# Minibinder replacements against the ATP phosphoribosyltransferase regulatory subunit

The target was the ATP phosphoribosyltransferase regulatory subunit from Bacillales.

Target sequence: MNSGLKEAETFEQVVNTLSNSFSTYGFQRITTPAFERYDLYCKVTSSVNRKEMVKVIDPSGDVLVLRPDVTIPITQELSHAHRKLTSEHRFYYIQEVFRRSSDPTEKIERTQAGIEYFCKRSPDVDAETIFLALETMRDLEFNDIKIEIGHTAFFQEMMSQLPLTELQSDQLKVCIQAKNSVEIGELLSNVEADDAVKHAITQIPHLYGKPEEVLKRAEEISTTSRMEETLSYIKEVCSRLKEIDEHLVLDFGLINRMDYYSGILFQGYVGRFGKPVIMGGRYDQLGVEFGADLPAIGFACEIESLVKASDNQKQKEDV

Starting minibinder: MSRHEEIKELGAKLHKKYEARDPKQAKEIFDKMMKAMNKARAEGAPSVELLVNLRDARRALKKLR

Backbone model:
């Protein structure tokens, strides 16, 4: 009883803080329907596994889903009004999402808060979004904040130089996430490719740390002009974030769970919580699936995770 | 005066009202900063430096409450 009431008060405090923060930075609140057509998610490469979707048969016999995310419906809605951007759009949301987790201890219903920032791609827009992610965690009074930043194009360009099957590509991604350089080497020993490219890929697990140091190492292993252009872009983003440099970590092994990310991606960590509390990235290609050119970047967090991280931090400070 | 300079000057004025412990005037200046920032966003170019100014002003106002 008392712990449930305390959680409800903390939950509401988090909601109010996020709403005030996002509004301060120019974002307007929107909502999307709880029930969405299943076909919306079938058309789109998505972070949500179809087995995880909560499906409902409506009175007409149509298949609906309880929304498993908010980014896809927002992008679809904007595409109805715009074939391409003529001005920026800044949206935020705080609503439930519904996914059946493989972890049976996690609730199907989670409250997600996030921003969706539709604007021409630039290092300024990416830096602003990362800064806002940090400030979101600071407005919630978290300590020891870390933002891990990666980029899909650097990894994608290296992978494009290898004659991999889909199975081999998936295996390599798993090895990179596990930071298993030995297994990466074994997988690549059977692949006919330039030794410089194979070496570059074995180094991805080591491209983690302070931005300046990681960028130097990444430059040393770059094999294409596109990789060099990607590093130059990341430098531009980091240079704009000098005020928060001590919070930044580059991780070129950061691989997103959402297939629609293309470009900058990032995760935020607080204290000793052990899981990211914010996840975000650029998704310029999602609008194309709806016939529109809608470059965008955003991030999301789950309120329940923020409440748990807040409670965890308070318990340690009391000790 | 550029919009960048306007926002920075409003931030400095707000910090003076914070030091004088004048929450009413600090709030009025913050509201002016918000209007200027909204216009800057409509022009499509807020920098992280401007966001830091807004952040610092917001935090100063919060401490007066």
């Amino acid at each position: 009883m008392n712990s449930g009431l305390k959680e409800a008060e903390t939950f509401e405090q988090v909601v109010n803080t996020l709403s005030n923060s996002f509004s301060t930075y120019g974002f307007q609140r929107i909502t999307t329907p709880a029930f969405e057509r299943y076909d919306l998610y079938c058309k789109v490469t998505s972070s949500v596994n179809r087995k995880e979707m909560v499906k409902v048969i409506d009175p007409s016999g149509d298949v609906l889903v309880l929304r498993p995310d908010v980014t896809i419906p927002i992008t679809q809605e904007l595409s109805h009004a715009h074939r391409k951007l003529t001005s920026e759009h800044r949206f935020y949301y705080i609503q439930e999402v519904f996914r059946r987790s493989s972890d049976p201890t996690e609730k199907i219903e989670r409250t997600q808060a996030g921003i969706e920032y539709f604007c021409k791609r630039s290092p300024d827009v990416d830096a602003e979004t990362i800064f806002l992610a940090l400030e979101t965690m600071r407005d919630l009074e978290f300590n020891d904040i870390k933002i891990e930043i990666g980029h899909t194009a650097f990894f994608q360009e290296m992978m494009s130089q290898l004659p991999l099957t889909e199975l081999q590509s998936d295996q390599l991604k798993v090895c990179i996430q596990a930071k298993n350089s030995v297994e990466i080497g074994e997988l690549l020993s059977n692949v006919e490719a330039d030794d410089a490219v194979k070496h570059a890929i074995t180094q991805i697990p080591h491209l983690y740390g302070k931005p300046e140091e990681v960028l130097k190492r990444a430059e040393e292993i770059s094999t294409t002009s596109r990789m060099e252009e990607t590093l130059s872009y990341i430098k531009e983003v980091c240079s704009r974030l000098k005020e928060i440099d001590e919070h930044l970590v580059l991780d070129f092994g950061l691989i997103n769970r959402m297939d629609y990310y293309s470009g900058i991606l990032f995760q935020g960590y607080v204290g000793r919580f052990g899981k990211p509390v914010i996840m975000g990235g650029r998704y310029d290609q999602l609008g194309v699936e709806f016939g529109a050119d809608l470059p965008a970047i955003g991030f999301a967090c789950e309120i329940e995770s923020l409440v748990k991280a807040s409670d965890n931090q308070k318990q340690k400070e009391d000790v | 005066m550029s919009r960048h300079e306007e926002i920075k000057e409003l931030g400095a004025k707000l910090h003076k009202k914070y030091e004088a412990r004048d929450p009413k005037q600090a709030k009025e200046i913050f509201d002016k900063m918000m209007k200027a920032m909204n216009k800057a966003r409509a022009e499509g170019a807020p920098s992280v430096e401007l966001l830091v100014n807004l952040r610092d002003a917001r935090r100063a106002l919060k401490k007066l409450r």

All structures and binding changes described here were a computational model's predictions rather than experimental observations.

## Helix 2 and the end of helix 3

The first mutant was R41E. In the binder's helix 2, R41 had hydrogen-bonded to the backbone of target T24 and Y25 and lain against Y25, G26 and the like-charged R90. Judged against the starting design, R41E conferred greatly diminished predicted binding. No reliable bound arrangement emerged, perhaps because glutamate could not donate those hydrogen bonds.

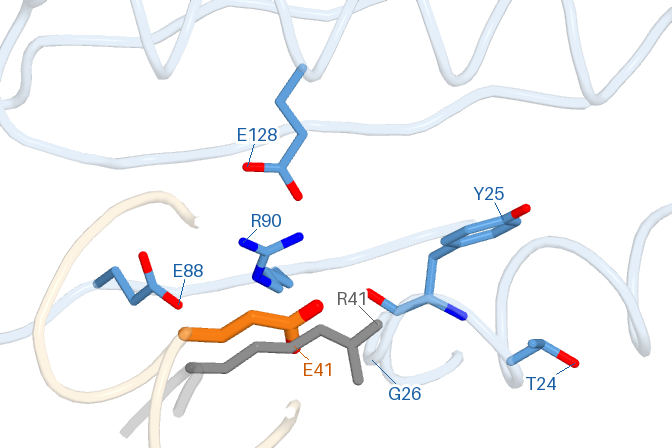
R41E beside target T24, Y25, G26 and R90, with the old side chain gray, the new one orange and target residues blue. The close-ups each come from a single predicted structure, whose polar contacts are dashed; the description keeps to bonds found in a majority of the models.

M37F+R41I changed the same arginine along with helix 2's M37, which had no stable contact. The predicted verdict was improved binding, and this became the working design. F37 settled against target Y25, I41 against E88 and R90, and binder L51 reached target L132. Aromatic packing and removal of a positive charge near R90 could both have helped.

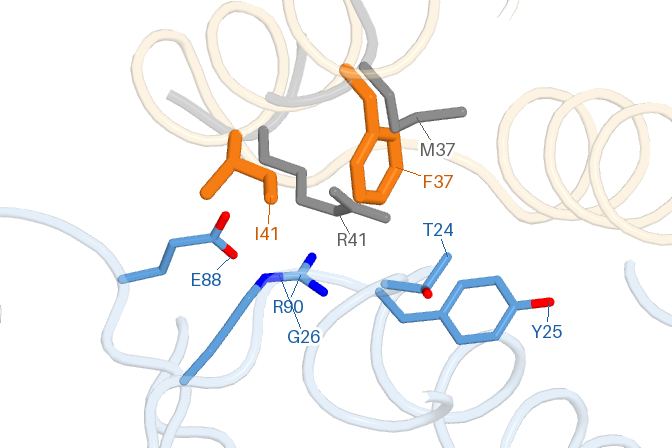
M37F+R41I near target Y25, E88 and R90.

F37M+R59H removed the ring from target Y25 and replaced helix 3's R59, which had formed a salt bridge with target E135 near R138. The pair made the binder bind worse in the model. Neither new residue held a contact, and binder R55 also lost its bridge to E135. New bridges from binder R58 and K62 apparently did not compensate.

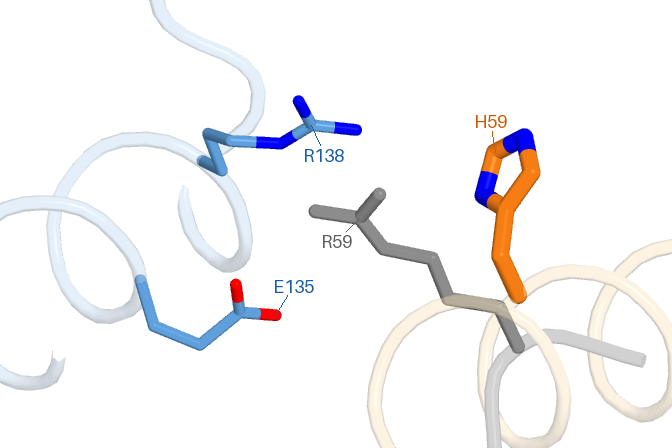
R59H near target E135 and R138.

## In and around the connecting loop

In A45V+V52S, the loop's A45 had lacked a lasting contact, while helix 3's V52 had rested on target F131 and E243. Against the working design, the pair conferred essentially no change in predicted binding and was not kept. V45 stayed clear of the target, and S52 hydrogen-bonded to E243, possibly offsetting lost packing.

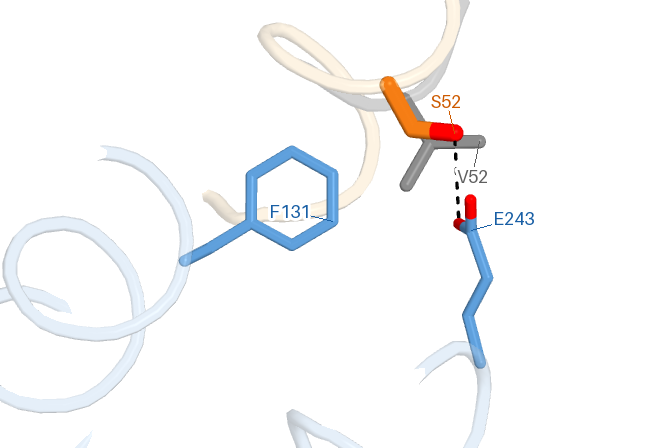
V52S near target F131 and E243.

I41E+P46N replaced the isoleucine against target E88 and R90 and a loop proline that had only grazed E88, R90, Y117 and E128. The computed verdict was sharply reduced binding. Both new residues hydrogen-bonded to target Y117, and E41 formed a salt bridge with R90. However, E41 also sat near the acidic E88 and E128, so repulsion may have outweighed those gains.

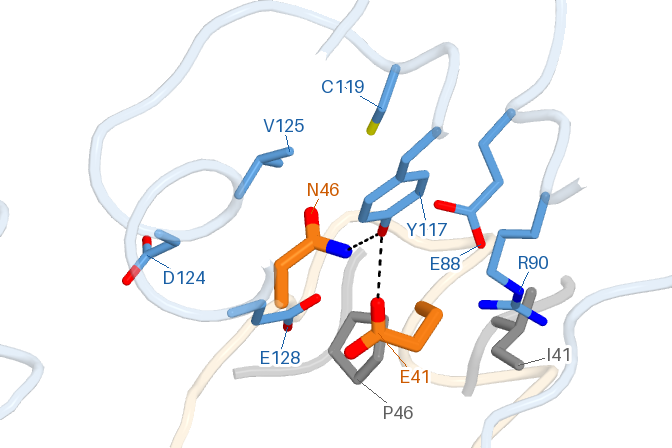
I41E+P46N among target E88, R90, Y117 and E128.

M34S+F37V shrank two helix 2 residues that had covered target T24 and Y25, respectively. It was predicted to make the binder bind worse. S34 only brushed T24 and V37 lost Y25, suggesting that the shorter side chains left this patch poorly filled, despite a new hydrogen bond from binder N38 to T24's backbone.

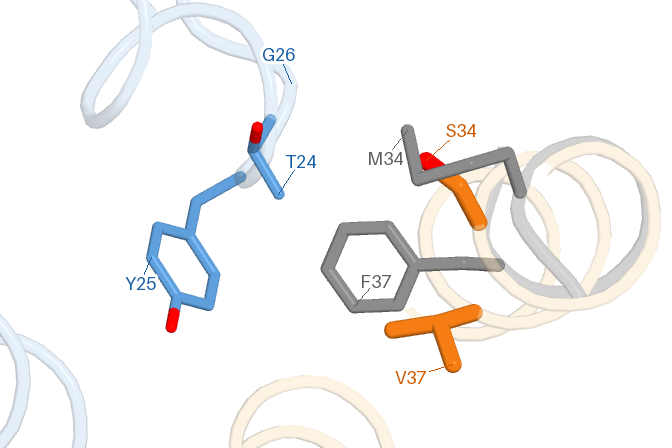
M34S+F37V near target T24 and Y25.

G44A added a methyl group to a loop residue with no consistent target contact. Compared with the working design, it conferred diminished modelled binding. A44 just grazed target E88, which explained little; the turn may have needed glycine's backbone freedom.

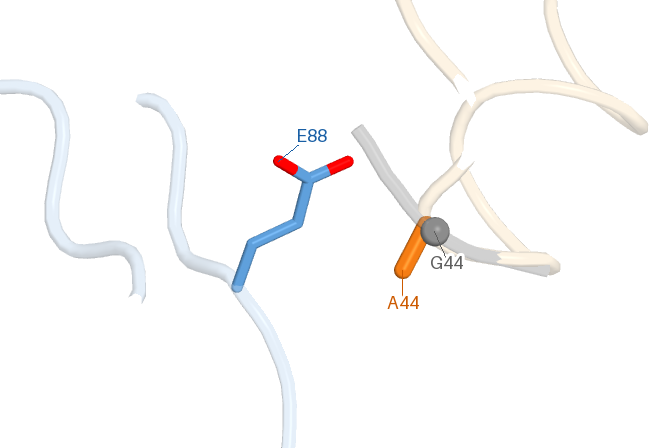
G44A near target E88.

M34L+V48R changed the methionine on target T24 and a helix 3 valine nestled against target A127 and F131. The predicted verdict was much reduced binding, with no dependable placement of the binder. A long, charged arginine plausibly fitted badly in valine's nonpolar niche, although M34L could have contributed.

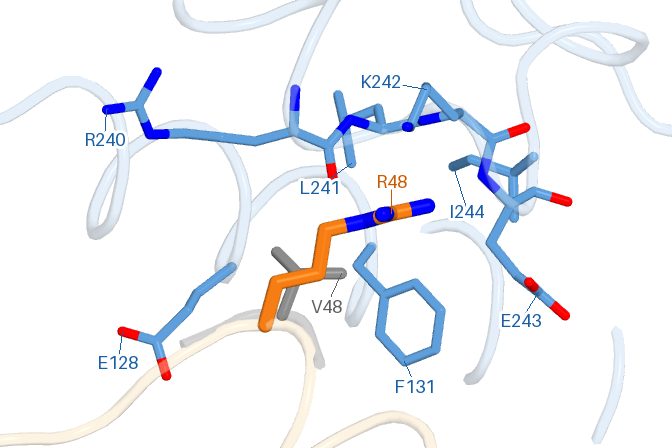
V48R laid onto the earlier design's pose, near target E128, F131 and residues R240 to I244.

## The loop and the tail of helix 3

A45S+K62Y paired the noncontacting loop alanine with a helix 3 lysine that had lightly touched target E141. In the model, it made the binder bind far worse. S45 hydrogen-bonded to target Y117 and E128, Y62 found no partner, and binder L51 lost target L132. These changes did not clearly account for so large a drop.

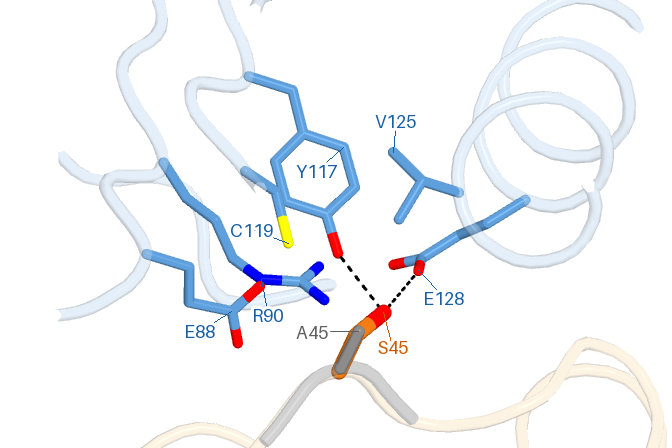
A45S near target Y117 and E128.

S47V replaced a loop serine at the fringe of target E128. Relative to the working design, it conferred greatly diminished predicted binding, and no trustworthy complex was obtained. Serine often caps the start of a helix, so valine may have disturbed the entry into helix 3.

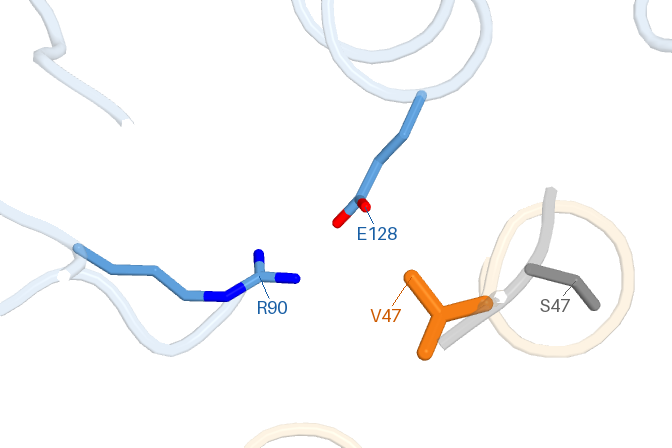
S47V near target R90 and E128.

K62Y was then tried alone, again removing the lysine's glancing contact with target E141. The computed verdict was much reduced binding. Y62 made no stable contact, so the cause remained unclear, though lost attraction to an acidic surface was possible. This replacement alone could have accounted for the drop with A45S+K62Y.

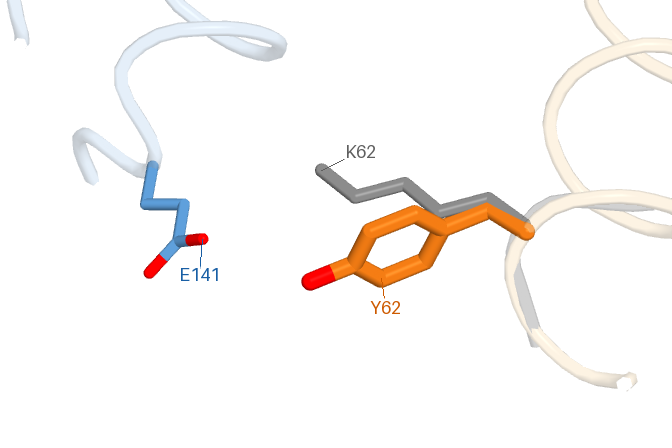
K62Y near target E141.

P46T replaced the loop proline that had skimmed target E88, R90, Y117 and E128. It was predicted to make the binder bind far better and joined the working design. T46 hydrogen-bonded to target R90 and E128, the backbone of binder S47 bonded to E128, and binder R58 gained a hydrogen bond to target T24. Threonine's hydroxyl can both donate and accept, which probably suited these oppositely charged partners. The earlier N46 had reached Y117 instead, though in a mutant that also carried I41E.

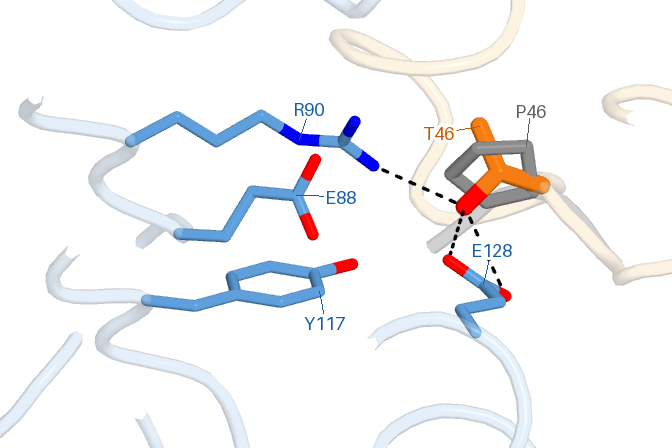
P46T among target E88, R90, Y117 and E128.

S47N+R58Y changed the serine whose backbone now held target E128, plus a helix 3 arginine that had touched target S21, hydrogen-bonded to T24 and formed a salt bridge with D139. Judged against the working design, it conferred about the same predicted binding and was not adopted. N47 kept the backbone bond, consistent with asparagine also being a good helix cap. Y58 retained only packing on T24, suggesting that the arginine's polar contacts were dispensable in this combination.

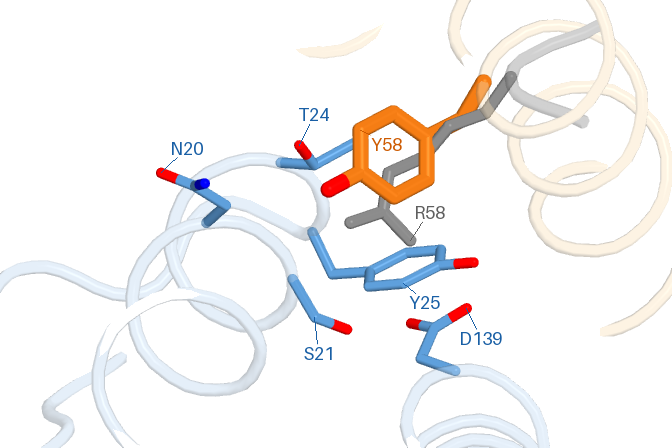
R58Y near target S21, T24 and D139.

## The nonpolar faces of helices 2 and 3

F37Q replaced the ring lying on target Y25. The modelled verdict was sharply reduced binding. Q37 still touched Y25, so contact alone was evidently insufficient; a flexible polar amide was probably a poor substitute for a broad aromatic surface.

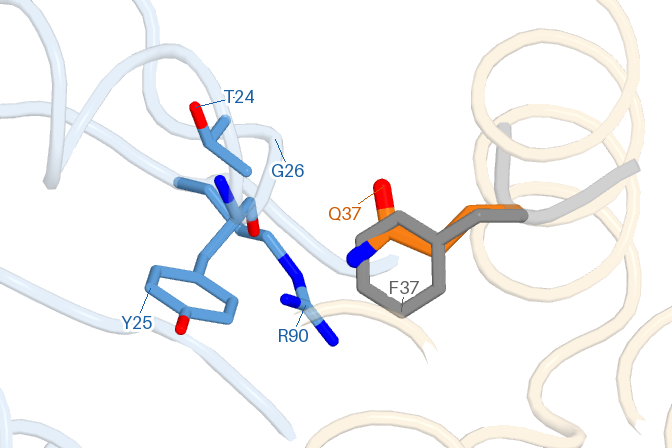
F37Q near target T24 and Y25.

F37M+V52T changed that same ring and the valine against target F131 and E243. The pair was predicted to make the binder bind worse. M37 reached Y25 this time, while T52 scarcely met F131. Since S52 had been tolerated alongside A45V, losing the ring seemed the likelier cause, though it was not isolated here.

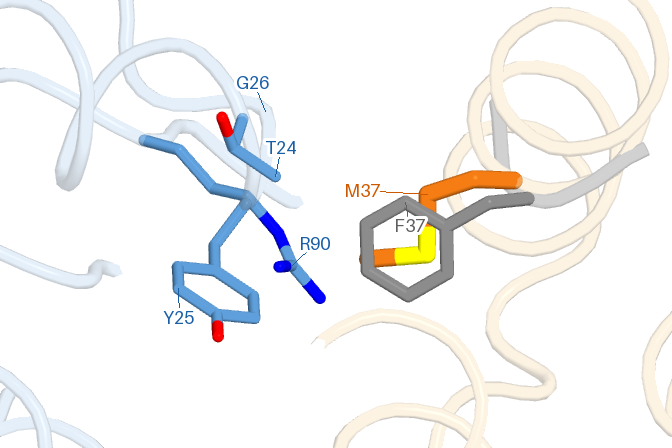
F37M near target T24 and Y25.

I41L+V52H altered the isoleucine on target E88 and R90 and, again, the valine on F131 and E243. Against the working design, it conferred greatly diminished computed binding. L41 kept only R90, while H52 retained both neighbors and hydrogen-bonded to E243. Binder L54 lost target T24, and binder R55 lost a salt bridge to E243. Either leucine's different branching or histidine's bulk might have shifted the fit.

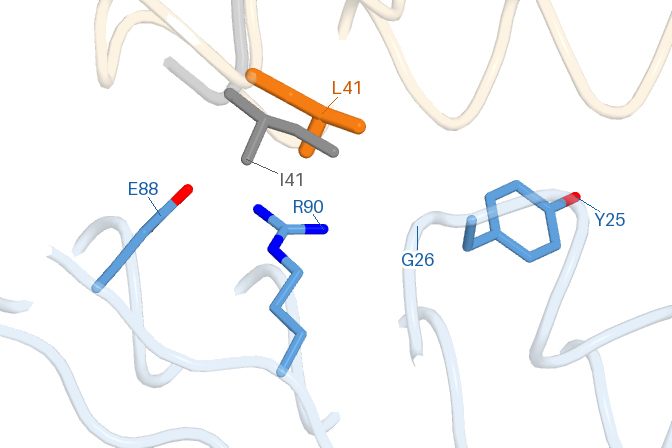
I41L near target E88 and R90.

L51V+R59M shortened the helix 3 leucine contacting target Y25, E128, F131 and L132, and removed the arginine paired with target E135. The predicted verdict was reduced binding. V51 no longer reached L132, M59 only brushed target D139, and the hydrogen bonds from binder S47 and R58 disappeared. Looser packing and the missing salt bridge were both plausible causes.

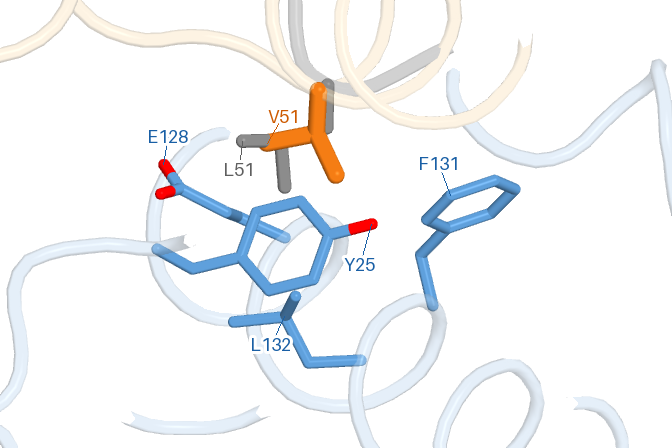
L51V among target Y25, E128, F131 and L132.

## What the predictions favored

The best design carried M37F+R41I+P46T and was predicted to bind far better than the start, with a confidently modelled interface.

Final minibinder: MSRHEEIKELGAKLHKKYEARDPKQAKEIFDKMMKAFNKAIAEGATSVELLVNLRDARRALKKLR

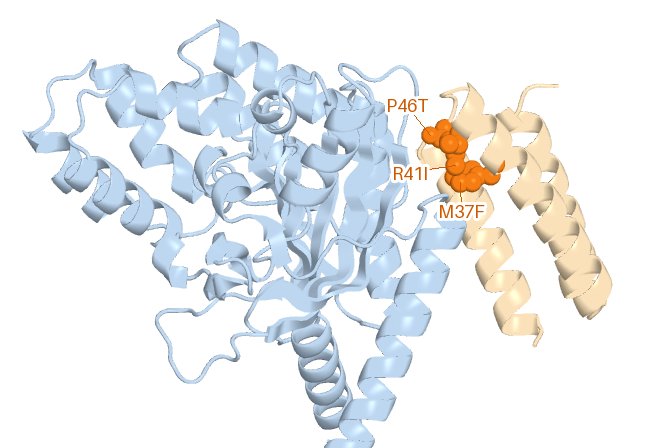
The final complex, with the target pale blue, the binder pale orange and side chains that differ from the start shown as orange spheres.

The predictions favored a nonpolar center. Binder M34, F37 and L54 covered target T24 and Y25, while binder V48, L51 and V52 gathered around target F131. Phenylalanine was preferred at binder position 37, and isoleucine suited position 41, although that gain came together with F37.

At the edges, the model favored threonine at binder position 46 to link target R90 and E128, a small polar residue at 47 and glycine at 44. Binder arginines 55 and 59 faced target E135, and both mutants that replaced R59 lost predicted binding, each with a second replacement present. Binder positions 52 and 58 showed some tolerance in double mutants.

The clearest binder replacements to avoid were glutamate at 41, glutamine at 37, valine at 47 and tyrosine at 62, with arginine at 48 also suspect. Extra hydrogen bonds were not enough by themselves: the predictions favored them where the packing and surrounding charges also fitted.